Our target is a DUF4160 domain-containing protein: MVTLHRAPAWKIAVYGRDHGVPHFHVEGKGWRCSVSIATLELIIGQPPKDALAAAIGWASDHQADLMRTWRELNP

Our starting binder is a nanobody: DVQLVESGGGLVQPGGSLRLSCAASGFTSSINLMGWFRQAPGKEREFIGAILWLLGITFYAVSVKGRFTISRDNSKNTLYLQMNSLRPEDTAVYYCAAITRGVDSGRDGWAYWGQGTLVTVSS

This is the structural model for those sequences.
Amino acid sequence: MVTLHRAPAWKIAVYGRDHGVPHFHVEGKGWRCSVSIATLELIIGQPPKDALAAAIGWASDHQADLMRTWRELNP
Amino acid sequence: DVQLVESGGGLVQPGGSLRLSCAASGFTSSINLMGWFRQAPGKEREFIGAILWLLGITFYAVSVKGRFTISRDNSKNTLYLQMNSLRPEDTAVYYCAAITRGVDSGRDGWAYWGQGTLVTVSS
């Protein structure tokens, strides 16, 4: 697991030994979700919408970093 | 100094429409997102929706999806909220908020807030 971004209430992480399309996780206290790296669409989970918007905002500027990390952890 | 100034609030009948504006000024960092929140008396502040400033991708709370539309005008640094099919439960003070890029990483991101504009939906 690599953490790529931390906010006070949530973080963005990419996991190894994972399945499906390349994705990142947004995780907060008592919740988590998965978002497609390529499309920035929510895959699964019910995150707070304000946190999701902020996380996708960051991810839209860092898709290359997210994809590189995914490929390193999921060869 | 950074300012977000909401306008367009007022009294409207149920089923009516209203358009809110939020003018942004004084930002030294680029804006990443802008969004709308609301707070009814005695309730916690509620997220309404947001727009990624460059890409135009929008997010909406379930309570307003299909009735409210967020848009922006990059040339005027202005955020809009078109509210249709208004209900008495939409009565609240509506706030504009922003997330910037840069050194504000490690925060919630919603660091900039307007003063709010009152919307009252009543027959």
């Amino acid at each position: 697991m690599v953490t790529l971004h931390r906010a006070p209430a949530w973080k963005i992480a990419v996991y190894g030994r994972d399945h499906g399309v390349p994705h990142f996780h947004v995780e907060g206290k008592g919740w988590r979700c998965s978002v497609s790296i390529a499309t920035l669409e929510l895959i699964i989970g019910q995150p707070p919408k304000d946190a999701l918007a902020a996380a996708i905002g960051w991810a839209s500027d860092h898709q290359a970093d997210l994809m590189r990390t995914w490929r390193e952890l999921n060869p | 100094d950074v300012q977000l100034v909401e306008s367009g609030g007022g009294l409207v009948q149920p089923g009516g429409s209203l358009r809110l504006s939020c003018a942004a000024s004084g930002f030294t960092s680029s804006i990443n997102l802008m969004g709308w929140f609301r707070q009814a008396p005695g309730k916690e502040r509620e997220f309404i929706g947001a727009i990624l400033w460059l890409l135009g991708i929008t997010f909406y709370a379930v309570s307003v999806k299909g009735r409210f539309t967020i848009s922006r005008d990059n040339s005027k640094n202005t955020l809009y909220l078109q509210m249709n099919s208004l209900r008495p439960e939409d009565t609240a003070v509506y706030y504009c908020a922003a997330i910037t890029r840069g050194v504000d990483s490690g925060r919630d991101g919603w660091a900039y807030w307007g003063q709010g504009t009152l919307v009252t939906v009543s027959s």

The site is mostly helical, running from target Lys49 and Asp50, across a nonpolar middle of Leu52, Ala53, Ala54, Ile56 and Gly57, to Trp58, Ser60 and Asp61. Loop residues Pro8 and Leu40 lie alongside. Numbering is sequential along each chain, with no antibody scheme. Every structure and outcome we discuss is computed, and none is measured.

We begin with p.Leu52Lys and p.Arg107Ser; swaps always refer to the binder. Its Leu52, in CDR2, rests against target Ile56, while Arg107, in CDR3, grazes target Ala7 and Pro8. Compared with the start, the pair produces far looser predicted binding. No reliable pose emerges. Perhaps a long, charged lysine sits badly against the nonpolar helix face.

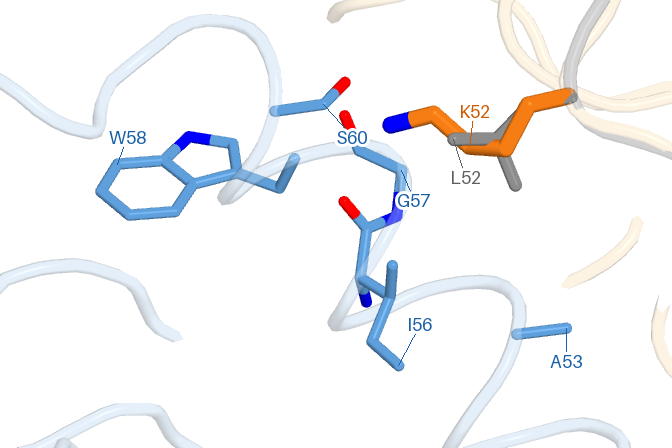
The p.Leu52Lys swap, old side chain gray and new orange, near target Ala53, Ile56 and Gly57 in blue. Each close-up shows one of several predicted models, with close polar atoms joined by dashes; some don't hold up in repeat predictions, and the text doesn't count them.

Consider p.Leu55Ser with p.Trp110Lys. Leu55 in CDR2 brushes target Ser60, and Trp110 in CDR3 brushes target Asp50. Relative to the running best, still our starting sequence, predicted affinity is sharply lowered. The binder has no dependable placement, and such light contacts do not explain so large a loss.

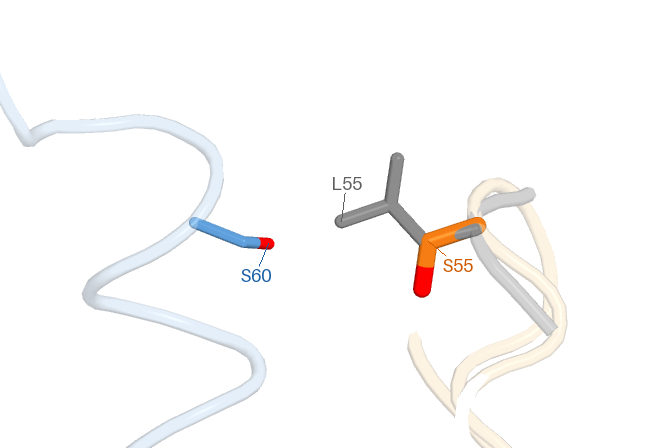
The p.Leu55Ser swap beside target Ser60.

Next come p.Arg101Pro and p.Asp108Tyr, both in CDR3. Arg101 lies against target Asp61 and forms a salt bridge with it; Asp108 skims target Pro8, Ala9, Trp10 and Ala54. Edited this way, the binder is expected to bind much less strongly. Its position becomes uncertain. Proline cannot make that bridge and restricts the backbone, though the bulky tyrosine may also contribute.

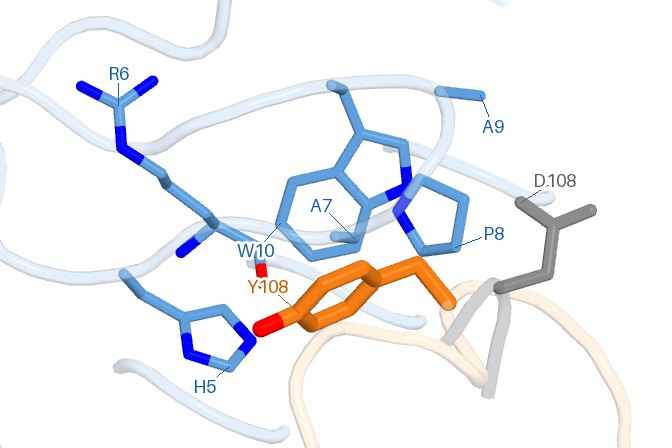
The p.Asp108Tyr swap near target residues His5 through Trp10.

Now take p.Leu54Arg in CDR2 and p.Thr100Val in CDR3, where neither old residue holds a steady contact. This design is predicted to bind more tightly than the running best, so both swaps carry forward. Arg54 hydrogen-bonds to the backbone of target Ser60 and forms a salt bridge with target Asp61, while Val100 makes no lasting contact. Arginine's reach and positive charge offer a likely explanation, although the swaps are not tested separately.

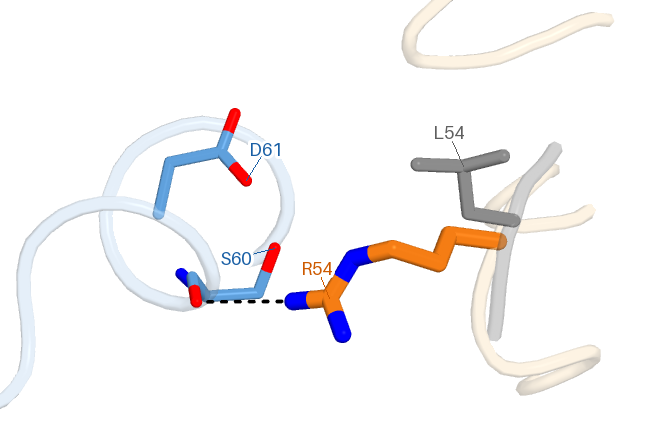
The p.Leu54Arg swap with target Ser60 and Asp61.

Our next design pairs p.Phe59Glu with p.Arg107His. In the running best, Phe59 of CDR2 covers target Leu52, Ala53 and Ile56, and Arg107 now has a salt bridge to target Asp50. With these swaps in place, modelled binding is far weaker. There is no trustworthy pose, but putting a carboxylate against a nonpolar patch would plausibly strip it of water with little in return.

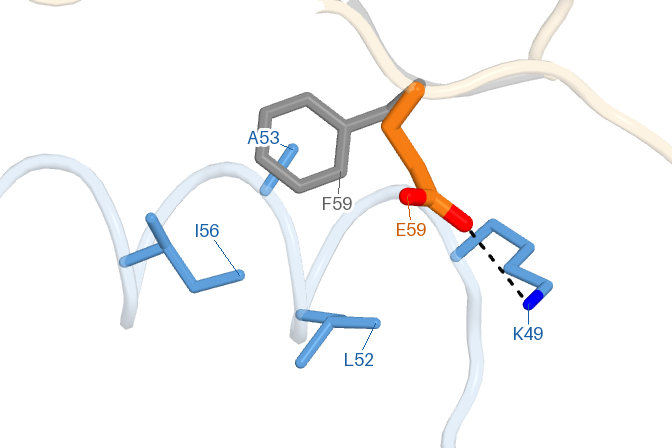
The p.Phe59Glu swap with target Lys49, Leu52, Ala53 and Ile56.

What about p.Arg54Leu with p.Phe59Met? Arg54 holds target Ser60 and Asp61, and Phe59 spans that same nonpolar patch. The design's computed affinity decreases. Leu54 makes no steady contact, and Met59 keeps only target Ala53, although the binder's framework Phe37 now meets target Asp50. Methionine is hydrophobic, but its flexible chain seems to cover less than the ring, and the lost arginine bonds probably add to the cost.

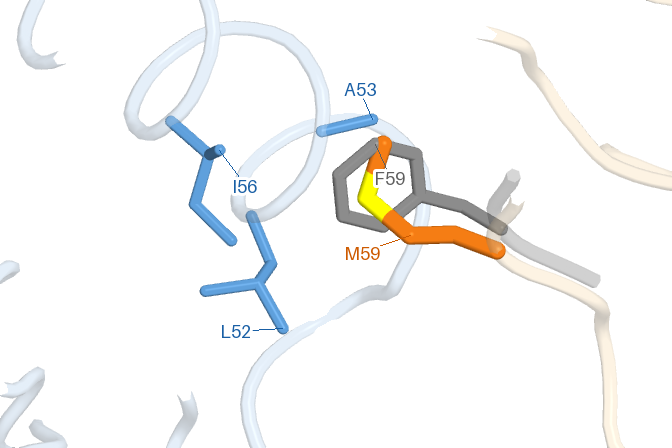
The p.Phe59Met swap facing target Leu52, Ala53 and Ile56.

Staying in CDR2, we have p.Ala50Ile and p.Phe59Arg. Ala50 only just reaches target Ala53, part of the patch under Phe59. Compared with the running best, these swaps produce much looser predicted binding. No convincing arrangement appears. Isoleucine may crowd the helix, and arginine would bring charge to a surface that seems to prefer hydrocarbon.

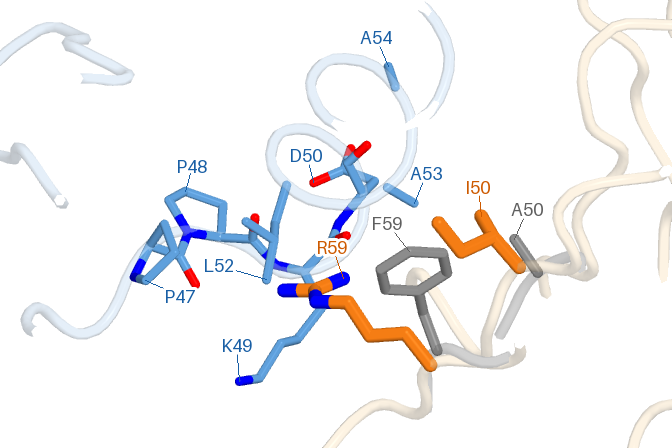
The p.Ala50Ile and p.Phe59Arg swaps near target Lys49, Asp50, Leu52 and Ala53.

Consider p.Asn32Lys alongside p.Arg54Leu. Asn32, in CDR1, nestles against target Gly57 and hydrogen-bonds to its backbone; Arg54 engages target Ser60 and Asp61. Relative to the running best, expected affinity is greatly lowered. Lys32 lies against target Gly57 and Asp61, forming a salt bridge with the latter, and binder Leu33 and Leu52 pick up target Gly57 and Ile56, respectively. But the hydrogen bond to Gly57 and the arginine's bonds are gone. Apparently a replacement salt bridge does not make up for them.

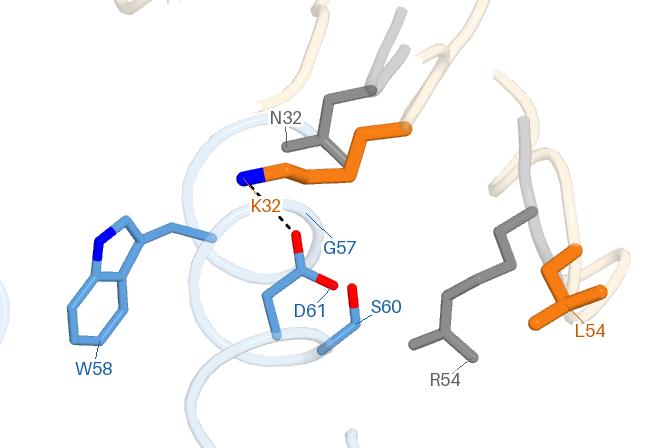
The p.Asn32Lys and p.Arg54Leu swaps around target Gly57, Ser60 and Asp61.

We turn to p.Leu33Trp and p.Asp108Val. Leu33, in CDR1, sits on target Ala53. Asp108 hydrogen-bonds to the backbone of target Ala9, but also lies near the like charge of target Asp50. So edited, the binder is predicted to bind far less strongly. The pose is unresolved. Tryptophan may be too large here, and valine gives up a hydrogen bond even as it removes a repulsion.

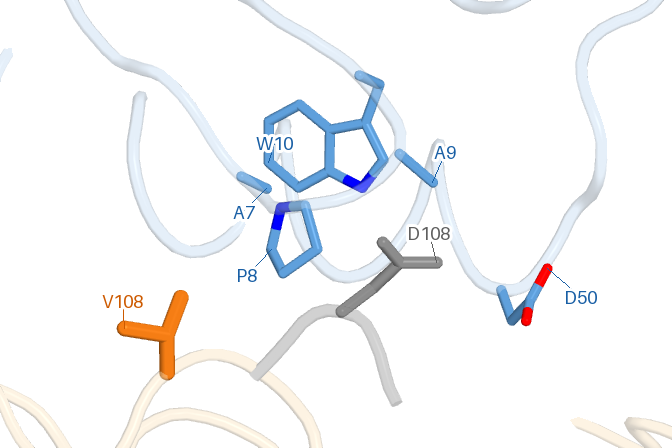
The p.Asp108Val swap near target Pro8, Ala9, Trp10 and Asp50.

Both p.Asn32Val and p.Leu52Asn replace binder residues that lean on target Gly57, with Asn32 also bonding to its backbone. This design is expected to bind much less tightly than the running best. It cannot be placed with confidence. Glycine leaves the helix backbone accessible, and valine's side chain cannot hydrogen-bond there, which may be part of the trouble.

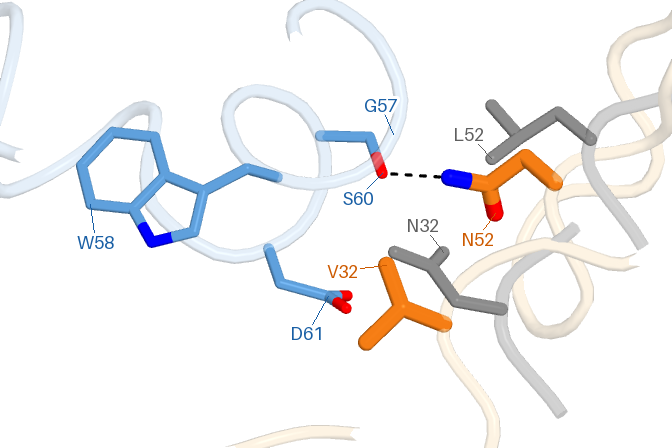
The p.Asn32Val and p.Leu52Asn swaps by target Gly57, Trp58, Ser60 and Asp61.

Back in CDR3, take p.Asp104Pro and p.Arg107Ser. Asp104 has no steady partner, while Arg107 makes its salt bridge to target Asp50. With both in place, predicted binding is stronger, and this becomes the running best. The pose shifts: Ser107 grazes target Pro8, and binder Leu52 gains target Ile56. So that bridge is dispensable here. Proline may steady the loop, or the smaller serine may let the binder settle differently.

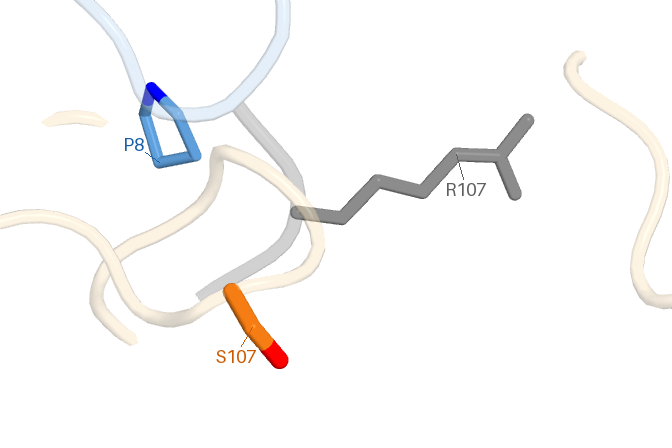
The p.Arg107Ser swap beside target Pro8, with the old binder laid onto the new pose.

From there we try p.Phe59Gly and p.Ser107Asp. Phe59 still covers target Leu52, Ala53 and Ile56, and Ser107 lightly meets target Pro8. Computed affinity decreases steeply. No reliable complex is found. Glycine would leave the nonpolar patch bare, and aspartate might be repelled by target Asp50.

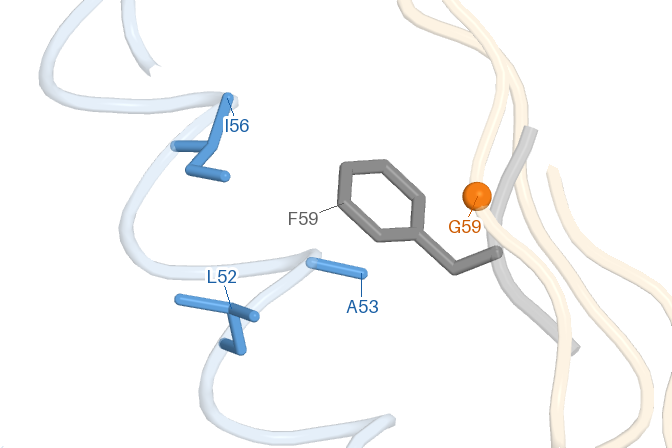
The p.Phe59Gly swap opposite target Leu52, Ala53 and Ile56.

Next are p.Ile99Tyr and p.Arg101Lys. In CDR3, Ile99 rests on target Ala54, while Arg101 both presses against target Asp61 and pairs with its charge. Against the running best, these swaps produce far looser modelled binding. Tyr99 still meets target Ala54, Lys101 keeps the bridge without the packing, and binder Asp108 gains a hydrogen bond to target His5. Arginine's broad, flat tip may matter, or tyrosine may fit awkwardly; the contacts hardly explain the size of the drop.

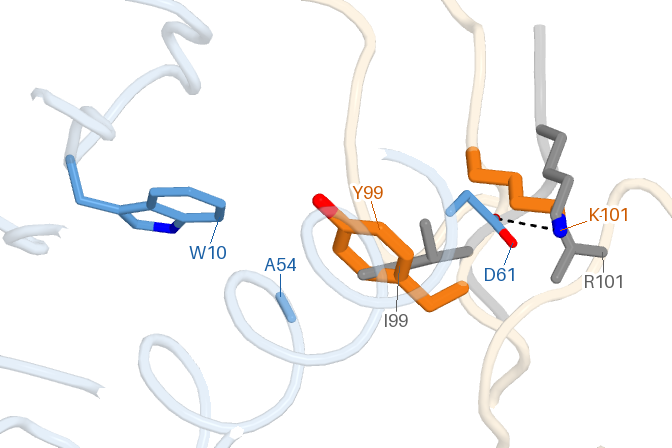
The p.Ile99Tyr and p.Arg101Lys swaps with target Trp10, Ala54 and Asp61.

Consider p.Leu55Gly and p.Ser107Gly, at residues that only brush target Ser60 and Pro8, respectively. Relative to the running best, predicted affinity is lowered. Gly107 still brushes Pro8, but Gly55 loses touch, and Arg54 loses its hydrogen bond to target Ser60. Binder Leu52 leaves target Ile56, Leu33 trades target Ala54 for Gly57, and Asp108 approaches the like charge of target Asp50. The glycines may loosen loops that position other side chains.

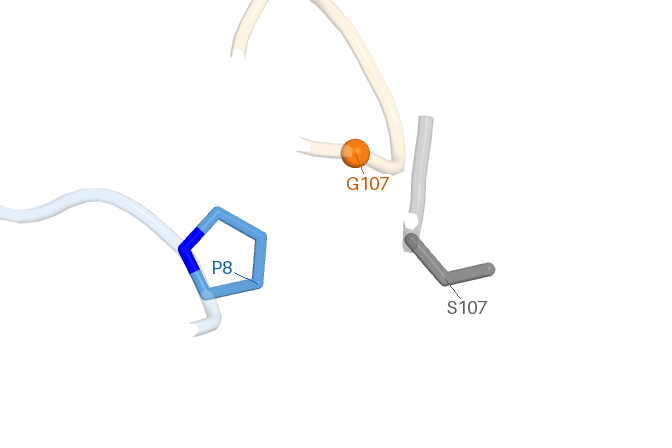
The p.Ser107Gly swap next to target Pro8.

Now we combine p.Ile99Leu and p.Pro104Glu. Ile99 contacts target Ala54, and Pro104 has no consistent target contact. With these changes, the binder is expected to bind far less strongly. We get no dependable pose to inspect. Altered branching at 99 and the loss of proline's constraint might together disturb CDR3.

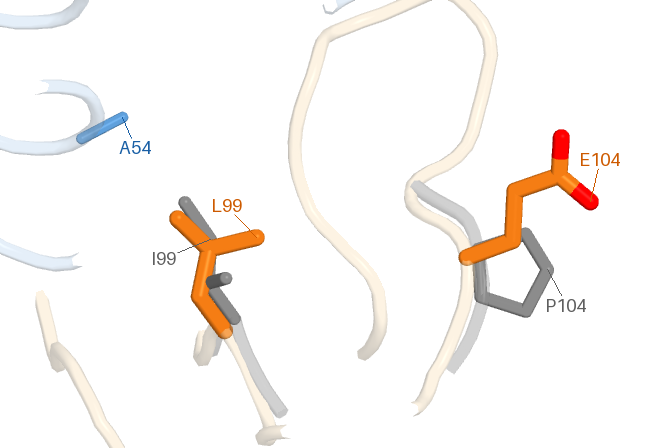
The p.Ile99Leu and p.Pro104Glu swaps, shown with target Ala54.

Another design joins p.Ile99Leu to p.Leu33Thr. Leu33 lies across target Ala53 and Ala54, sharing the latter with Ile99. This one is predicted to bind less tightly than the running best. Leu99 keeps Ala54, but Thr33 merely skims target Gly57. Binder Asn32 gains a hydrogen bond to target Asp61, and Gly106 a backbone-to-backbone one with target Arg6, while Arg54 loses its salt bridge. Threonine is probably too short to cover the alanines, though leucine may share the blame.

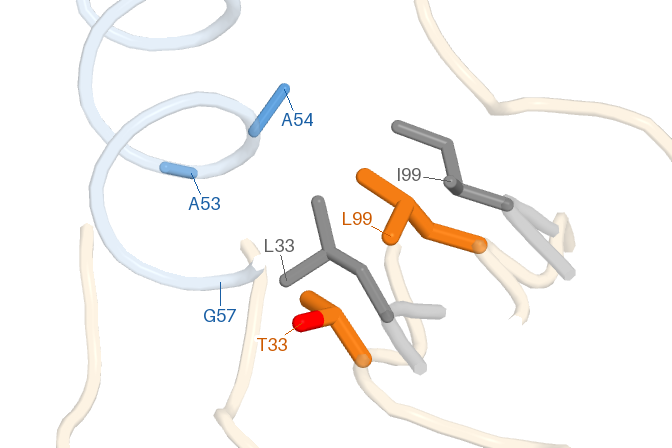
The p.Leu33Thr and p.Ile99Leu swaps near target Ala53, Ala54 and Gly57.

Take p.Leu52Thr with p.Ser105Pro. Binder Leu52 lies against target Ile56 and Gly57; Ser105, in CDR3, has no steady contact. With this pair in place, modelled binding is stronger than for the running best, and both are kept. Thr52 only grazes target Ala53 and Gly57, while Pro105 settles against target Pro8. Binder Asn32 adds a hydrogen bond to target Asp61, and Leu55 closes onto target Ser60. The smaller threonine may let its neighbours approach, while proline supplies a nonpolar ring for the target loop.

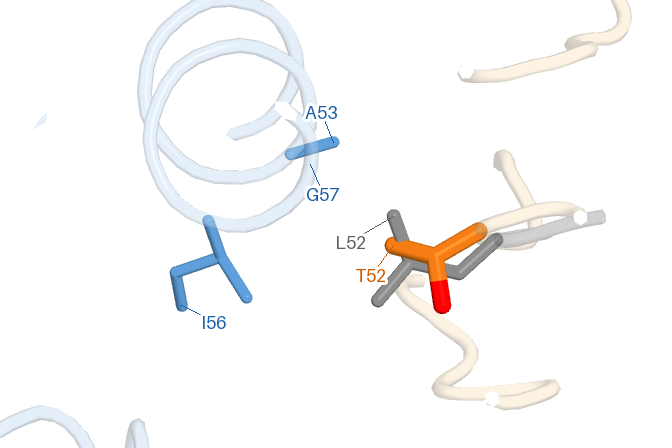
The p.Leu52Thr swap facing target Ala53, Ile56 and Gly57.

What about p.Asn32Met and p.Phe59Leu? Asn32 now hydrogen-bonds to target Asp61 and the Gly57 backbone, and Phe59 remains on its nonpolar patch. The design's predicted affinity decreases greatly. Its placement is uncertain. Methionine cannot reproduce those bonds, and leucine offers less surface than the ring, so either could contribute.

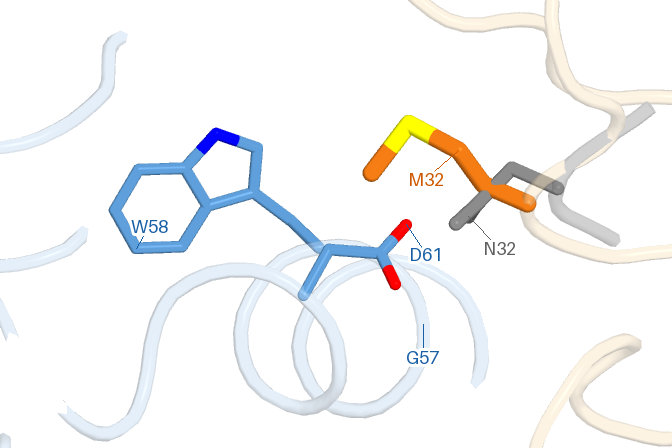
The p.Asn32Met swap near target Gly57, Trp58 and Asp61.

Then come p.Asn32Gly and p.Arg101His. Both old residues engage target Asp61, and Asn32 also holds target Gly57. Compared with the running best, the pair produces much looser computed binding. Again no pose is convincing. Glycine has no side chain to bond with, and histidine is shorter than arginine and mostly neutral, so this end of the helix probably loses its anchors.

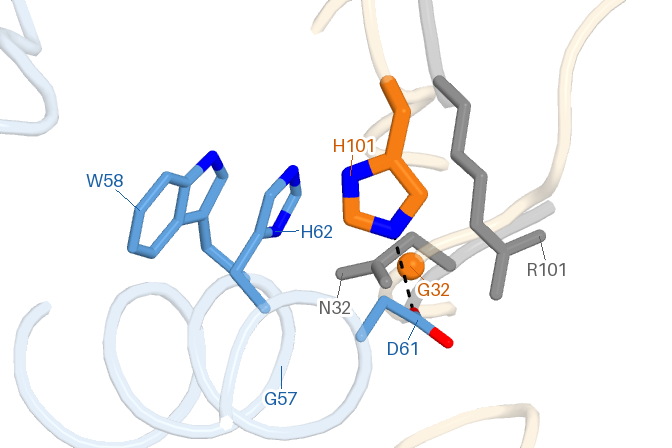
The p.Asn32Gly and p.Arg101His swaps with target Gly57, Trp58, Asp61 and His62.

The best design overall therefore carries p.Leu52Thr, p.Leu54Arg, p.Thr100Val, p.Asp104Pro, p.Ser105Pro and p.Arg107Ser. It is predicted to bind far more strongly than the start, through a confidently modelled interface.

Here is its sequence: DVQLVESGGGLVQPGGSLRLSCAASGFTSSINLMGWFRQAPGKEREFIGAITWRLGITFYAVSVKGRFTISRDNSKNTLYLQMNSLRPEDTAVYYCAAIVRGVPPGSDGWAYWGQGTLVTVSS

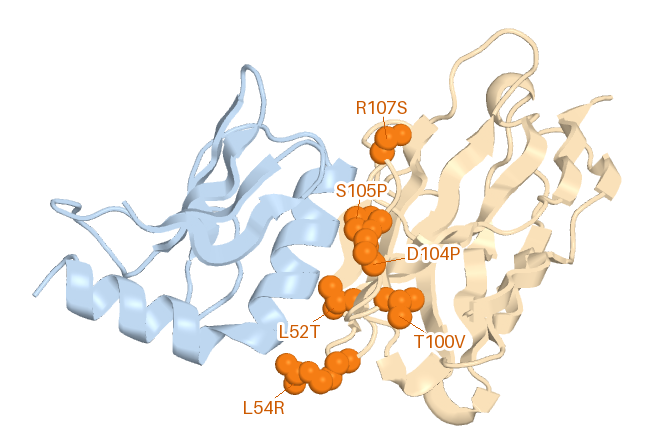
The whole final complex, target pale blue and binder pale orange, with side chains that differ from the start as orange spheres.

So what does this target want? Because the swaps come in pairs, preferences at single positions remain inferences. Over the middle of the helix, the predictions favor well-fitted hydrophobic side chains: binder Phe59 on target Leu52, Ala53 and Ile56, Leu33 on the alanine pair, and Ile99 on Ala54. Framework Phe47 flanks them against target Lys49 and Asp50.

Toward target Asp61, they favor polar side chains with the right reach. Binder Arg54 and Arg101 supply salt bridges and Asn32 a hydrogen bond, while Asn32 and Arg54 also hold the target backbone at Gly57 and Ser60. Around this core they favor compact Thr52 and Ser107, Leu55 against target Ser60, and prolines at binder positions 104 and 105, the latter meeting target Pro8.

The predictions argue against charging or shrinking binder position 59, replacing Asn32, resizing Leu33, shortening either anchoring arginine, or putting glycines into these loops. A design can gain a bond and still fare worse, so judge each swap by what happens across the whole interface.